Mutations in a minibinder against a halobacterial output domain-containing protein

A lone tyrosine, set among prolines, small aliphatic residues and many acidic side chains, marked the binding site on the target, a halobacterial output domain-containing protein. All structures and binding effects described here were predicted by computation, and none is an experimental finding.

Target sequence: MTDNGDERESVYVETVDAWSHADPPSSALVESVASVRGREVESIQPLYEVVDPEALDELLIESGARVTEPVEIALNYDGFIVNIDSSGRLELHPAE

Starting binder sequence: MSKSQKERIRYLAKRLAVYAGPQSIPFREFYRKIREAEKRGGISSLSDETLEELIEALAEDEEFYEAIRERYGEKALEKVREIVRELREIVNQ

Predicted structure:
Amino acid sequence: MTDNGDERESVYVETVDAWSHADPPSSALVESVASVRGREVESIQPLYEVVDPEALDELLIESGARVTEPVEIALNYDGFIVNIDSSGRLELHPAE
Amino acid sequence: MSKSQKERIRYLAKRLAVYAGPQSIPFREFYRKIREAEKRGGISSLSDETLEELIEALAEDEEFYEAIRERYGEKALEKVREIVRELREIVNQ
Repeated sequence: MTDNGDERESVYVETVDAWSHADPPSSALVESVASVRGREVESIQPLYEVVDPEALDELLIESGARVTEPVEIALNYDGFIVNIDSSGRLELHPAE
Repeated sequence: MSKSQKERIRYLAKRLAVYAGPQSIPFREFYRKIREAEKRGGISSLSDETLEELIEALAEDEEFYEAIRERYGEKALEKVREIVRELREIVNQ
């Protein structure tokens, strides 16, 4: 049995209303990850390596306006499993 | 500049941060000032002159644009240039 406490530490962040018209999904995601890591936005994985930020924003913003059920997107970003949806919710879970 | 124009600058700075990397000193200074202002009561705490200087320094940083093109491609560069163009329009009226 090995104790890798610094590697096993779980970080779950759930923020209701994490994004909005003033802070779109892509920016909110980058800022949230930087905040959890205690780093500047320019020092974490660039989001566009994972997804087109404009496409992410368009999907979530337009889905929130046109559908009655939240649309949720899951992706791996900067060592997190990210869940973000059209209602403004954002969750960060550590990836294994 | 009006309060709403400064809020637009804040919004555009956040959009730009999605594309920026650690290669740009002008971007780093611009974004740092935005973040400090947010902590001190909002973007209105930054003077028009400060925002104009930061945005013009960013706009003239050709190394920033070349780094984006080289590492991330023309689509990312086009979006970055669009964002900076709007920033310049706001500060130049």

The 93-residue binder approached mainly through its first two helices and the loop between them. Its R10, K14, R15, R28 and R35 paired with target carboxylates, while its Y19 and Y72 lay against the target's tyrosine, Y48. Each mutant was made from the running best, initially this design, and compared with it. Residues below belong to the binder unless assigned to the target.

1. F27I and R35Q altered helix 2, where F27 grazed target E42 and R35 formed a salt bridge with target E31. Predicted affinity was essentially unchanged, and the starting design was retained. The pose shifted: I27 found no steady partner, Q35 rested on target E40, and R15 traded its bridge to target E54 for hydrogen bonds to target S26 and S27. Gains and losses may have cancelled.

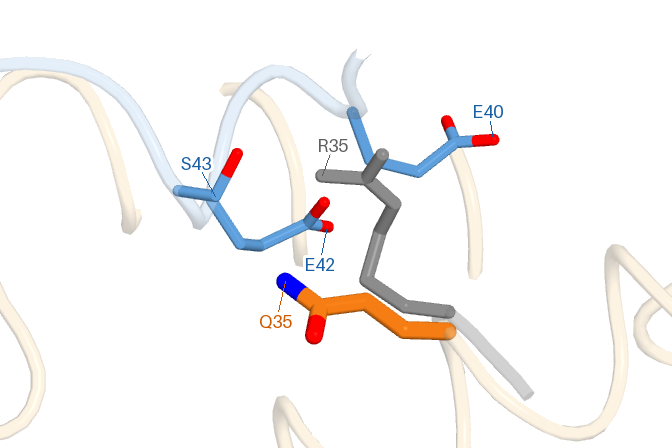
R35Q near target E40, E42 and S43, with the old binder laid onto the new pose, the old side chain gray, the new one orange and target residues blue. Dashes in these pictures mark polar contacts in a single prediction; some don't hold up in repeat predictions, and the text doesn't count them.

2. Y11K and Y19N replaced two tyrosines of helix 1, the first lying on target P24 and the second on target Y48 and P53. The mutant scored far below the running best and could not be placed reliably. Aromatic rings stack well on proline and tyrosine, so losing those surfaces was a plausible cause.

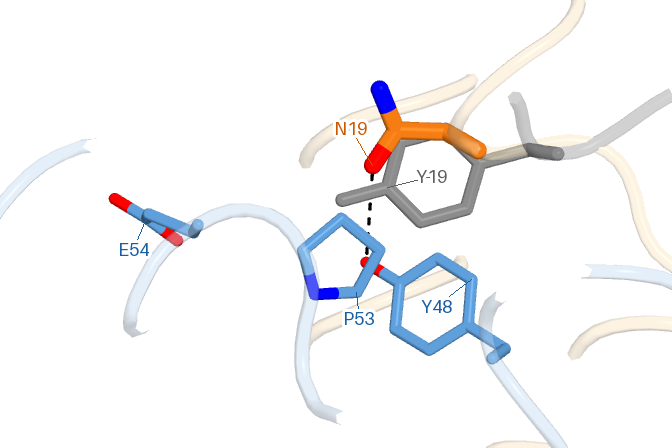
Y19N beside target Y48, P53 and E54.

3. Y11W enlarged the ring on target P24, and K14Q removed the charge that paired with target E31. Predicted affinity was lower, and the binding mode was uncertain. Glutamine cannot form a salt bridge, though the bulkier tryptophan could equally have been responsible.

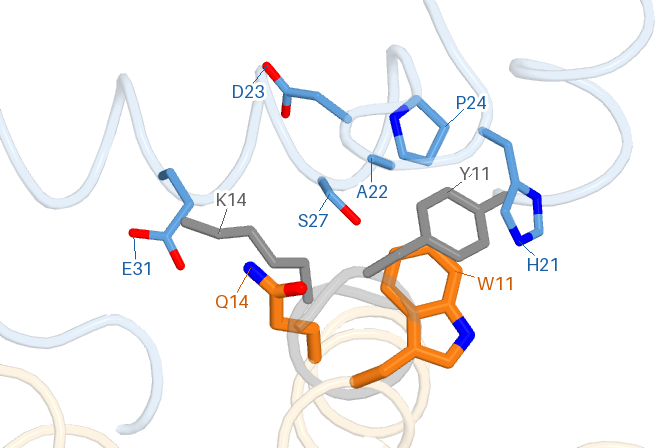
K14Q and Y11W with target H21, A22, D23, P24, S27 and E31.

4. K14E and Y31D changed two partners of target E31, a salt-bridging lysine and a hydrogen-bonding tyrosine on helix 2. This pair scored below the running best, with no dependable pose. Both put negative charge near a carboxylate, which suggested repulsion.

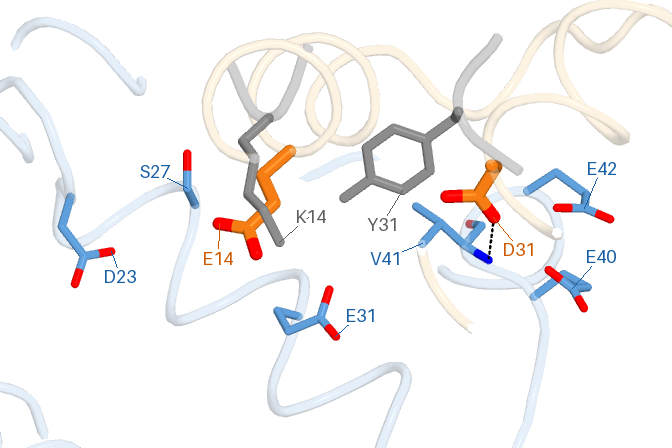
K14E and Y31D with target D23, S27, E31 and E40 to E42.

5. R10Y replaced the helix 1 arginine bridging to target D23, while Y19N again removed the ring from target Y48 and P53. Predicted affinity was much lower, and no trustworthy complex emerged. A second large drop involving Y19N implicated that tyrosine, although the mutation was never tested alone.

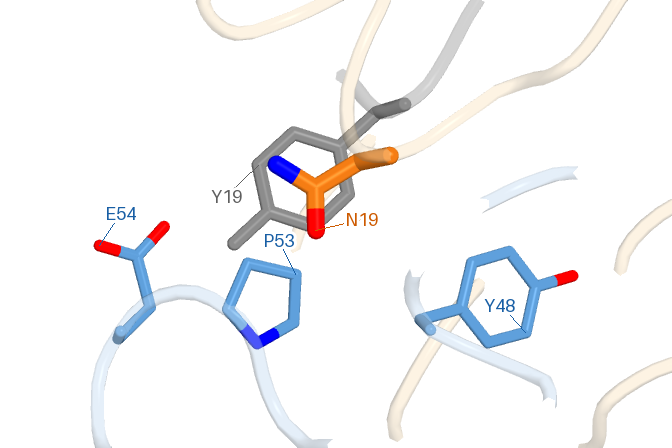
Y19N near target Y48, P53 and E54.

6. R10N and R35K exchanged the arginines paired with target D23 and E31, respectively. The mutant scored below the starting design, and its position on the target was unresolved. Since lysine preserves the charge, the shorter, neutral N10 was the likelier liability.

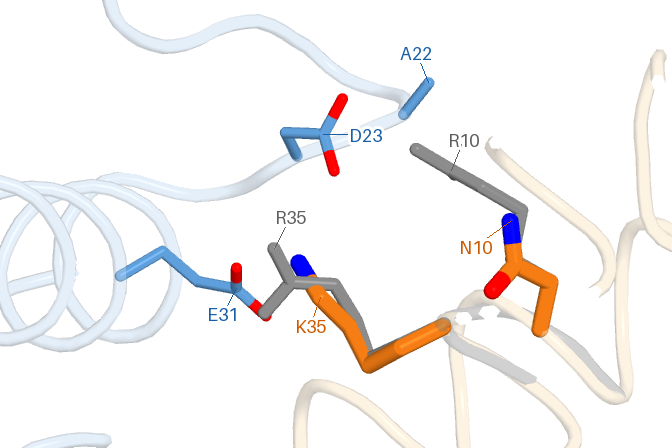
R35K and R10N laid onto the earlier design's pose, with target A22, D23 and E31.

7. A17P, in helix 1, and F27W changed residues that only brushed target V41 and E42, respectively. Predicted affinity was higher, and this mutant became the running best. P17 packed against target V41, whereas W27 had no steady contact. R15 left target E54 for target S26, S27 and D57. The added nonpolar contact may have helped, but the two mutations could not be separated.

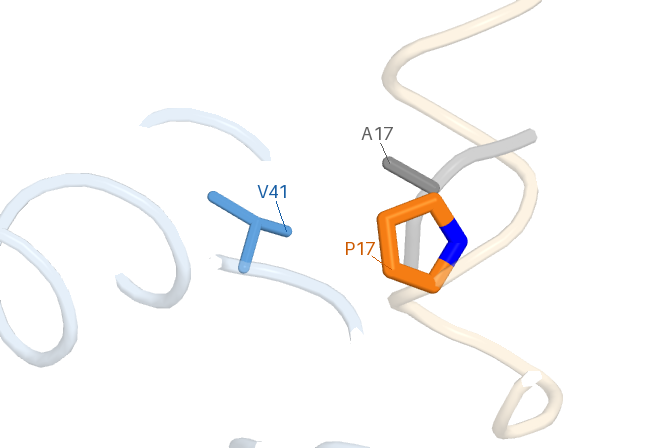
A17P beside target V41.

8. R10E and Y11R acted on neighbours in helix 1. R10 now lacked a steady partner, while Y11 covered target A22 and P24. The mutant scored far below the running best and yielded no reliable pose. It probably suffered from placing a carboxylate near target D23, from losing the ring, or from both.

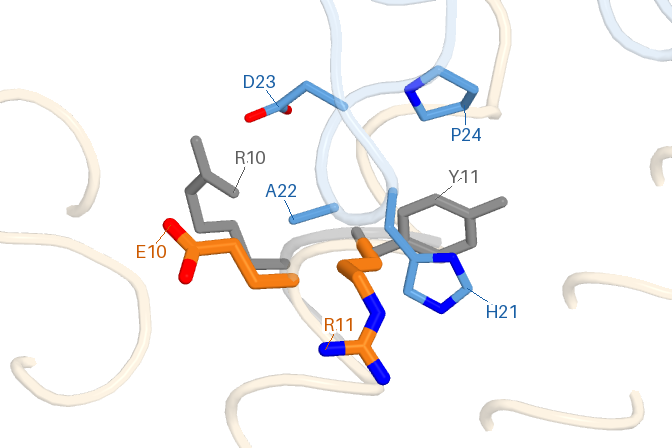
Y11R and R10E laid onto the earlier design's pose, with target H21 to P24.

9. G21H and Q23R lay in the loop after helix 1, where G21 skimmed target E42 and P46 and Q23 made no lasting contact. The pair scored above the running best and was carried forward. H21 hydrogen-bonded to the backbone of target V41, E42 and I44 and packed against these residues and target P46, while R23 merely grazed target E42. Histidine, both flat and polar, seemed well suited to this stretch of exposed backbone.

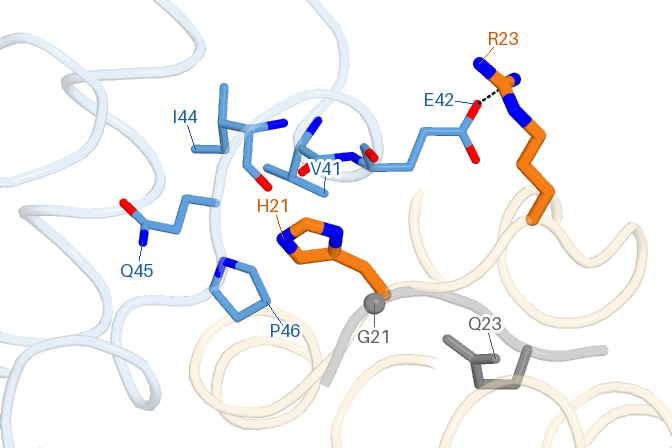
G21H and Q23R with target V41, E42, I44, Q45 and P46.

10. P22G changed a loop proline that lightly touched target E42, and Y72L a helix 4 tyrosine then resting on target P46. Predicted affinity was higher, so both were kept. G22 formed a backbone-to-backbone hydrogen bond with target E42, and L72 packed on target P46, Y48 and E49. A20 and W27 also engaged target E42. Glycine's flexibility and its amide hydrogen, which proline lacks, may have let the loop settle, though leucine's broader contact could also have contributed.

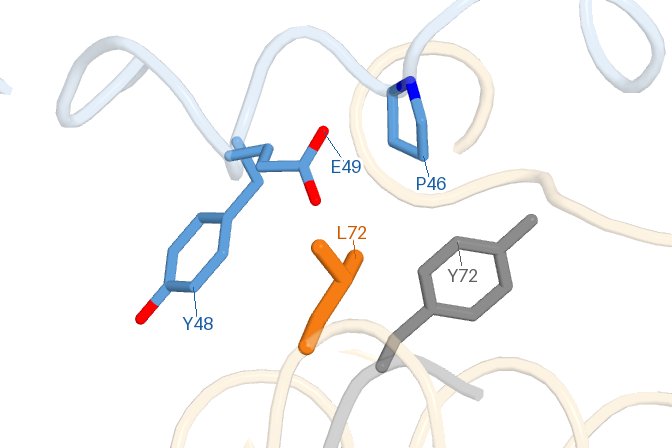
Y72L with target P46, Y48 and E49.

11. K14D and Y31E replaced a lysine then linked to target S27 by a backbone hydrogen bond, and a tyrosine that hydrogen-bonded to target E31 and packed on it and target V41. Predicted affinity was far lower, with no credible pose. As in mutant 4, acids at these positions were probably repelled by the acidic surface.

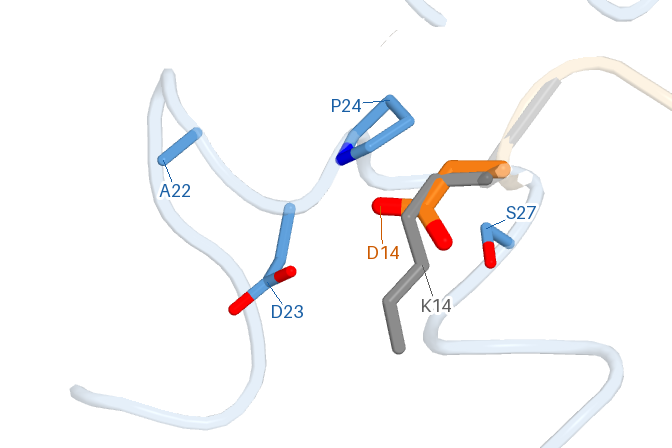
K14D laid onto the earlier design's pose, with target A22, D23, P24 and S27.

12. A13Y in helix 1 and I25G in helix 2 involved residues with no steady target contact. The mutant scored well below the running best and could not be placed with confidence. Direct contacts offered no explanation, but added bulk or a helix-weakening glycine might have disturbed the binder's fold.

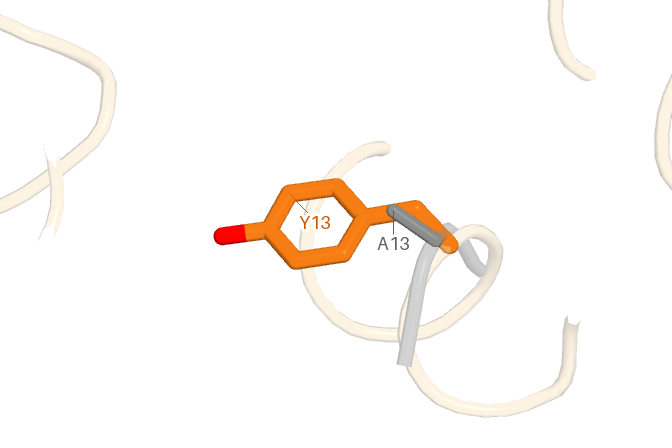
A13Y laid onto the earlier design's pose, with no target residue close enough to be drawn.

13. H21G removed the loop histidine, by then packing on target P46, and R85E reversed a charge on helix 5 that had no steady partner. Predicted affinity was much lower. G21 only brushed target E42, E85 remained unengaged, and A20 and W27 lost packing on target E42 and V41, respectively. The histidine appeared to support the surrounding interface, although the added negative charge may also have mattered.

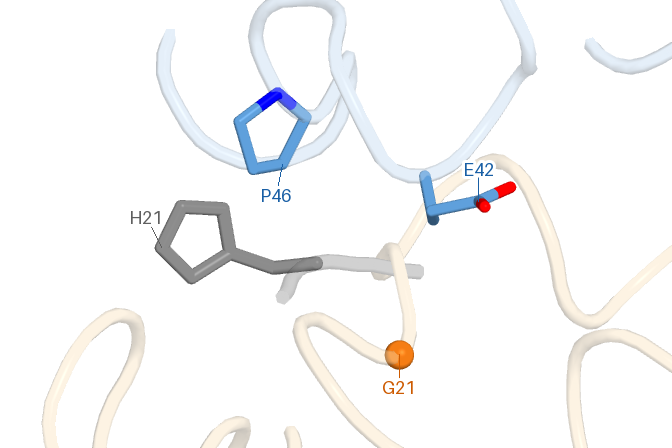
H21G with target E42 and P46.

14. A13Y was paired with K33E in helix 2, and neither original residue held a target contact. This mutant scored far below the running best. The new side chains made no steady contact either, yet the bond from G22 to target E42 disappeared, along with some packing by A20 and W27. The effect seemed indirect, and A13Y, shared with mutant 12, was the main suspect.

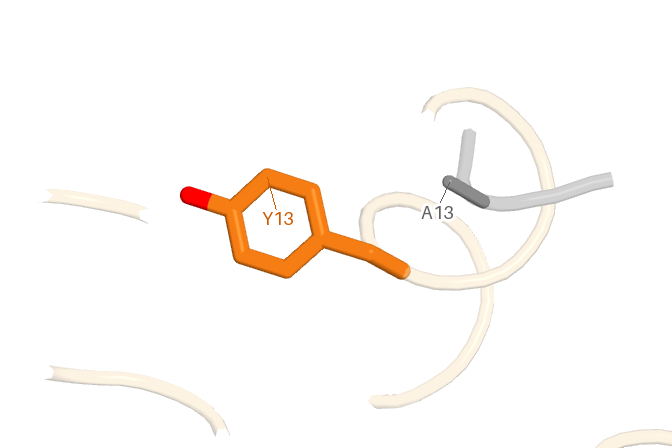
A13Y, with no target residue near enough to be drawn.

15. P17K and V18N altered the end of helix 1. P17 lay on target V41, while V18 packed on target S26, L47 and P53 and shared backbone hydrogen bonds with target L47 and Y48. Predicted affinity was higher, making this the running best. K17 stretched across target S27, V30, E31 and V41, hydrogen-bonding to the serine and forming a salt bridge with the glutamate. N18 kept the backbone bonds and the packing on target L47 and P53. Lysine's nonpolar stem and charged tip plausibly matched this mixed patch, though its contribution was not isolated.

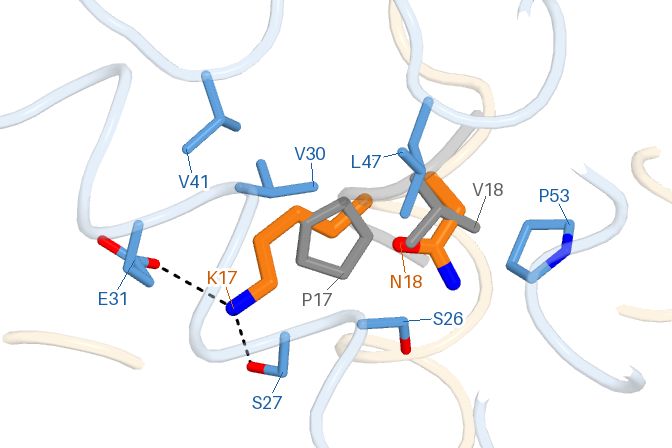
V18N and P17K with target S26, S27, V30, E31, V41, L47 and P53.

16. N18V and H21G restored two starting residues, replacing the asparagine against target L47, Y48 and P53 and the histidine on target P46. The mutant scored far below the running best, and no reliable pose was found. Valine had been tolerated earlier, so the result, like that of mutant 13, pointed toward the missing histidine.

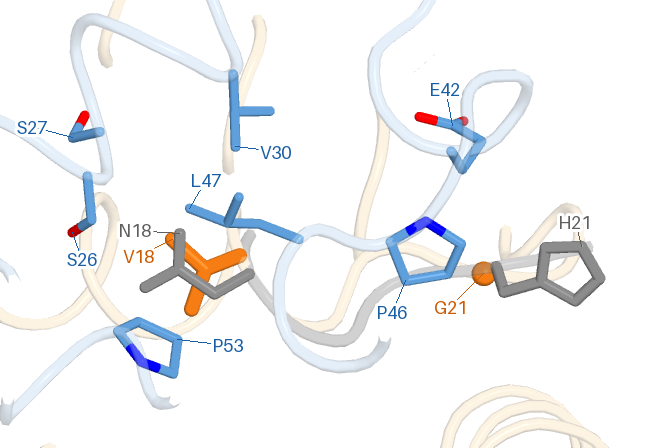
N18V and H21G with target S26, S27, V30, E42, P46, L47 and P53.

17. K17R exchanged the lysine spanning target S27, V30, E31 and V41, while R71H replaced a helix 4 arginine that packed on target P46 and E49 and bridged to the latter. Predicted affinity was far lower. R17 kept the hydrogen bond and salt bridge with somewhat less packing, but H71 had no steady contact. Losing the reach and charge of R71 was the more likely cause.

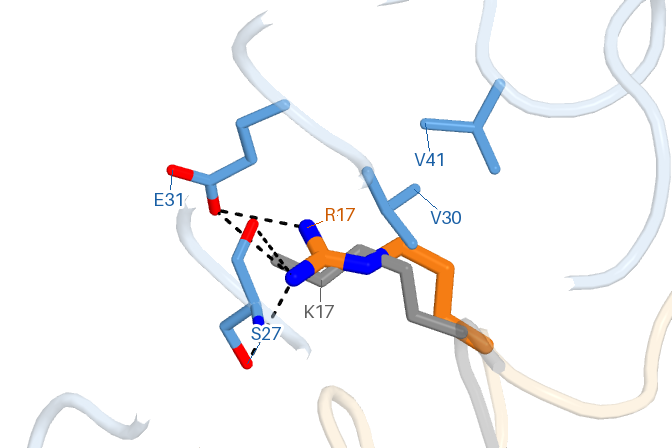
K17R with target S27, V30, E31 and V41.

18. R15K changed the arginine bridging to target E54, and A20V the loop alanine against target E42. The mutant scored about level with the running best and was not adopted. K15 preserved the bridge, and V20 extended the packing to target V41. Both positions apparently tolerated conservative changes.

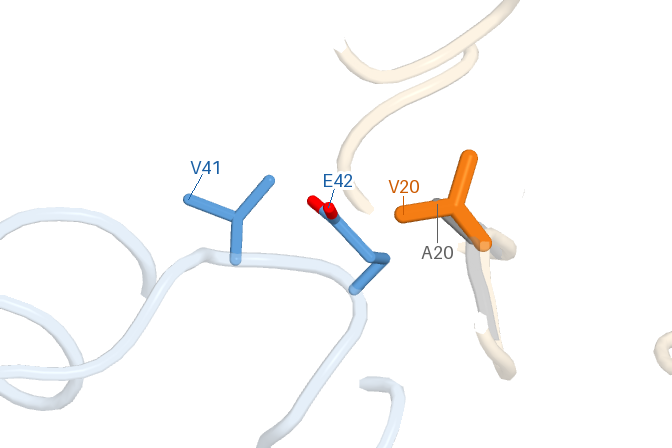
A20V with target V41 and E42.

19. N18D put a charge on the residue lying against target L47 and P53, and W27Y replaced a tryptophan that packed on target V41 and E42 and hydrogen-bonded to the latter. Predicted affinity was lower. D18 kept its backbone bonds but lost packing on target L47, and Y27 kept its packing but lost the hydrogen bond. Either loss, or a carboxylate in nonpolar surroundings, could explain the decline.

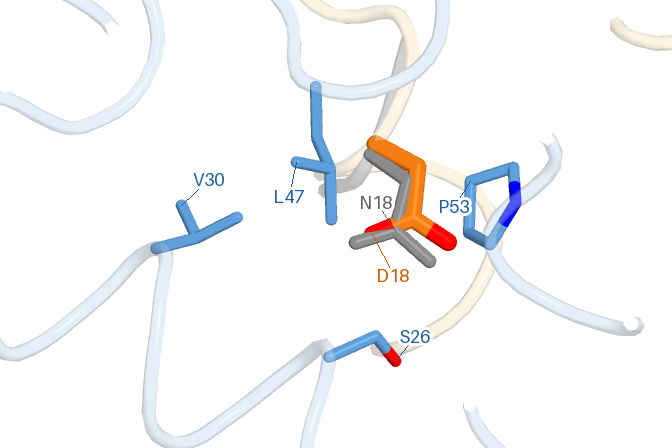
N18D with target S26, V30, L47 and P53.

Mutant 15 was the best overall. It scored far above the starting design, had a confidently predicted interface, and carried the net mutations A17K, V18N, G21H, P22G, Q23R, F27W and Y72L.

Final binder sequence: MSKSQKERIRYLAKRLKNYAHGRSIPWREFYRKIREAEKRGGISSLSDETLEELIEALAEDEEFYEAIRERLGEKALEKVREIVRELREIVNQ

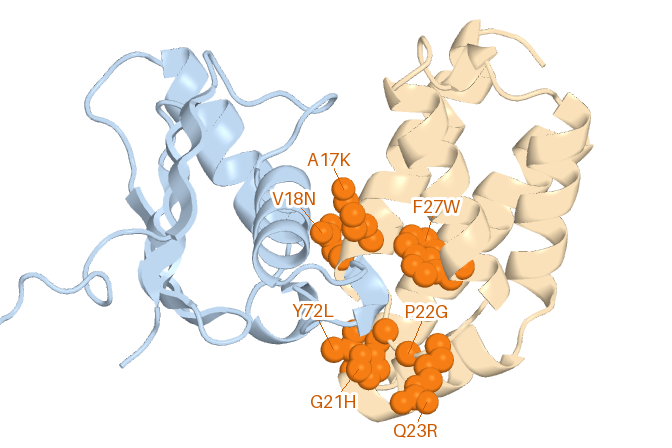
The final complex, with the target pale blue, the binder pale orange and side chains that differ from the start as orange spheres.

Because mutations came in pairs, preferences at single positions remained inferences. The predictions favored long, positively charged side chains facing the target's acids: R10 at target D23, R15 or K15 at target E54, K17 at target E31, R28 at target E42 and R71 at target E49, with K14 beside target S27. They favored ring or aliphatic surfaces around target P46 and Y48, supplied by Y19, H21 and L72. A neutral residue at 18 and glycine at 22 suited backbone pairing with the target, while the hydrogen-bonding aromatics W27 and Y31 covered target V41 and reached the glutamates nearby. The changes to avoid, by these predictions, were acids at binder positions 10, 14, 18 and 31, loss of the rings at 11, 19 and 21, and bulk at 13.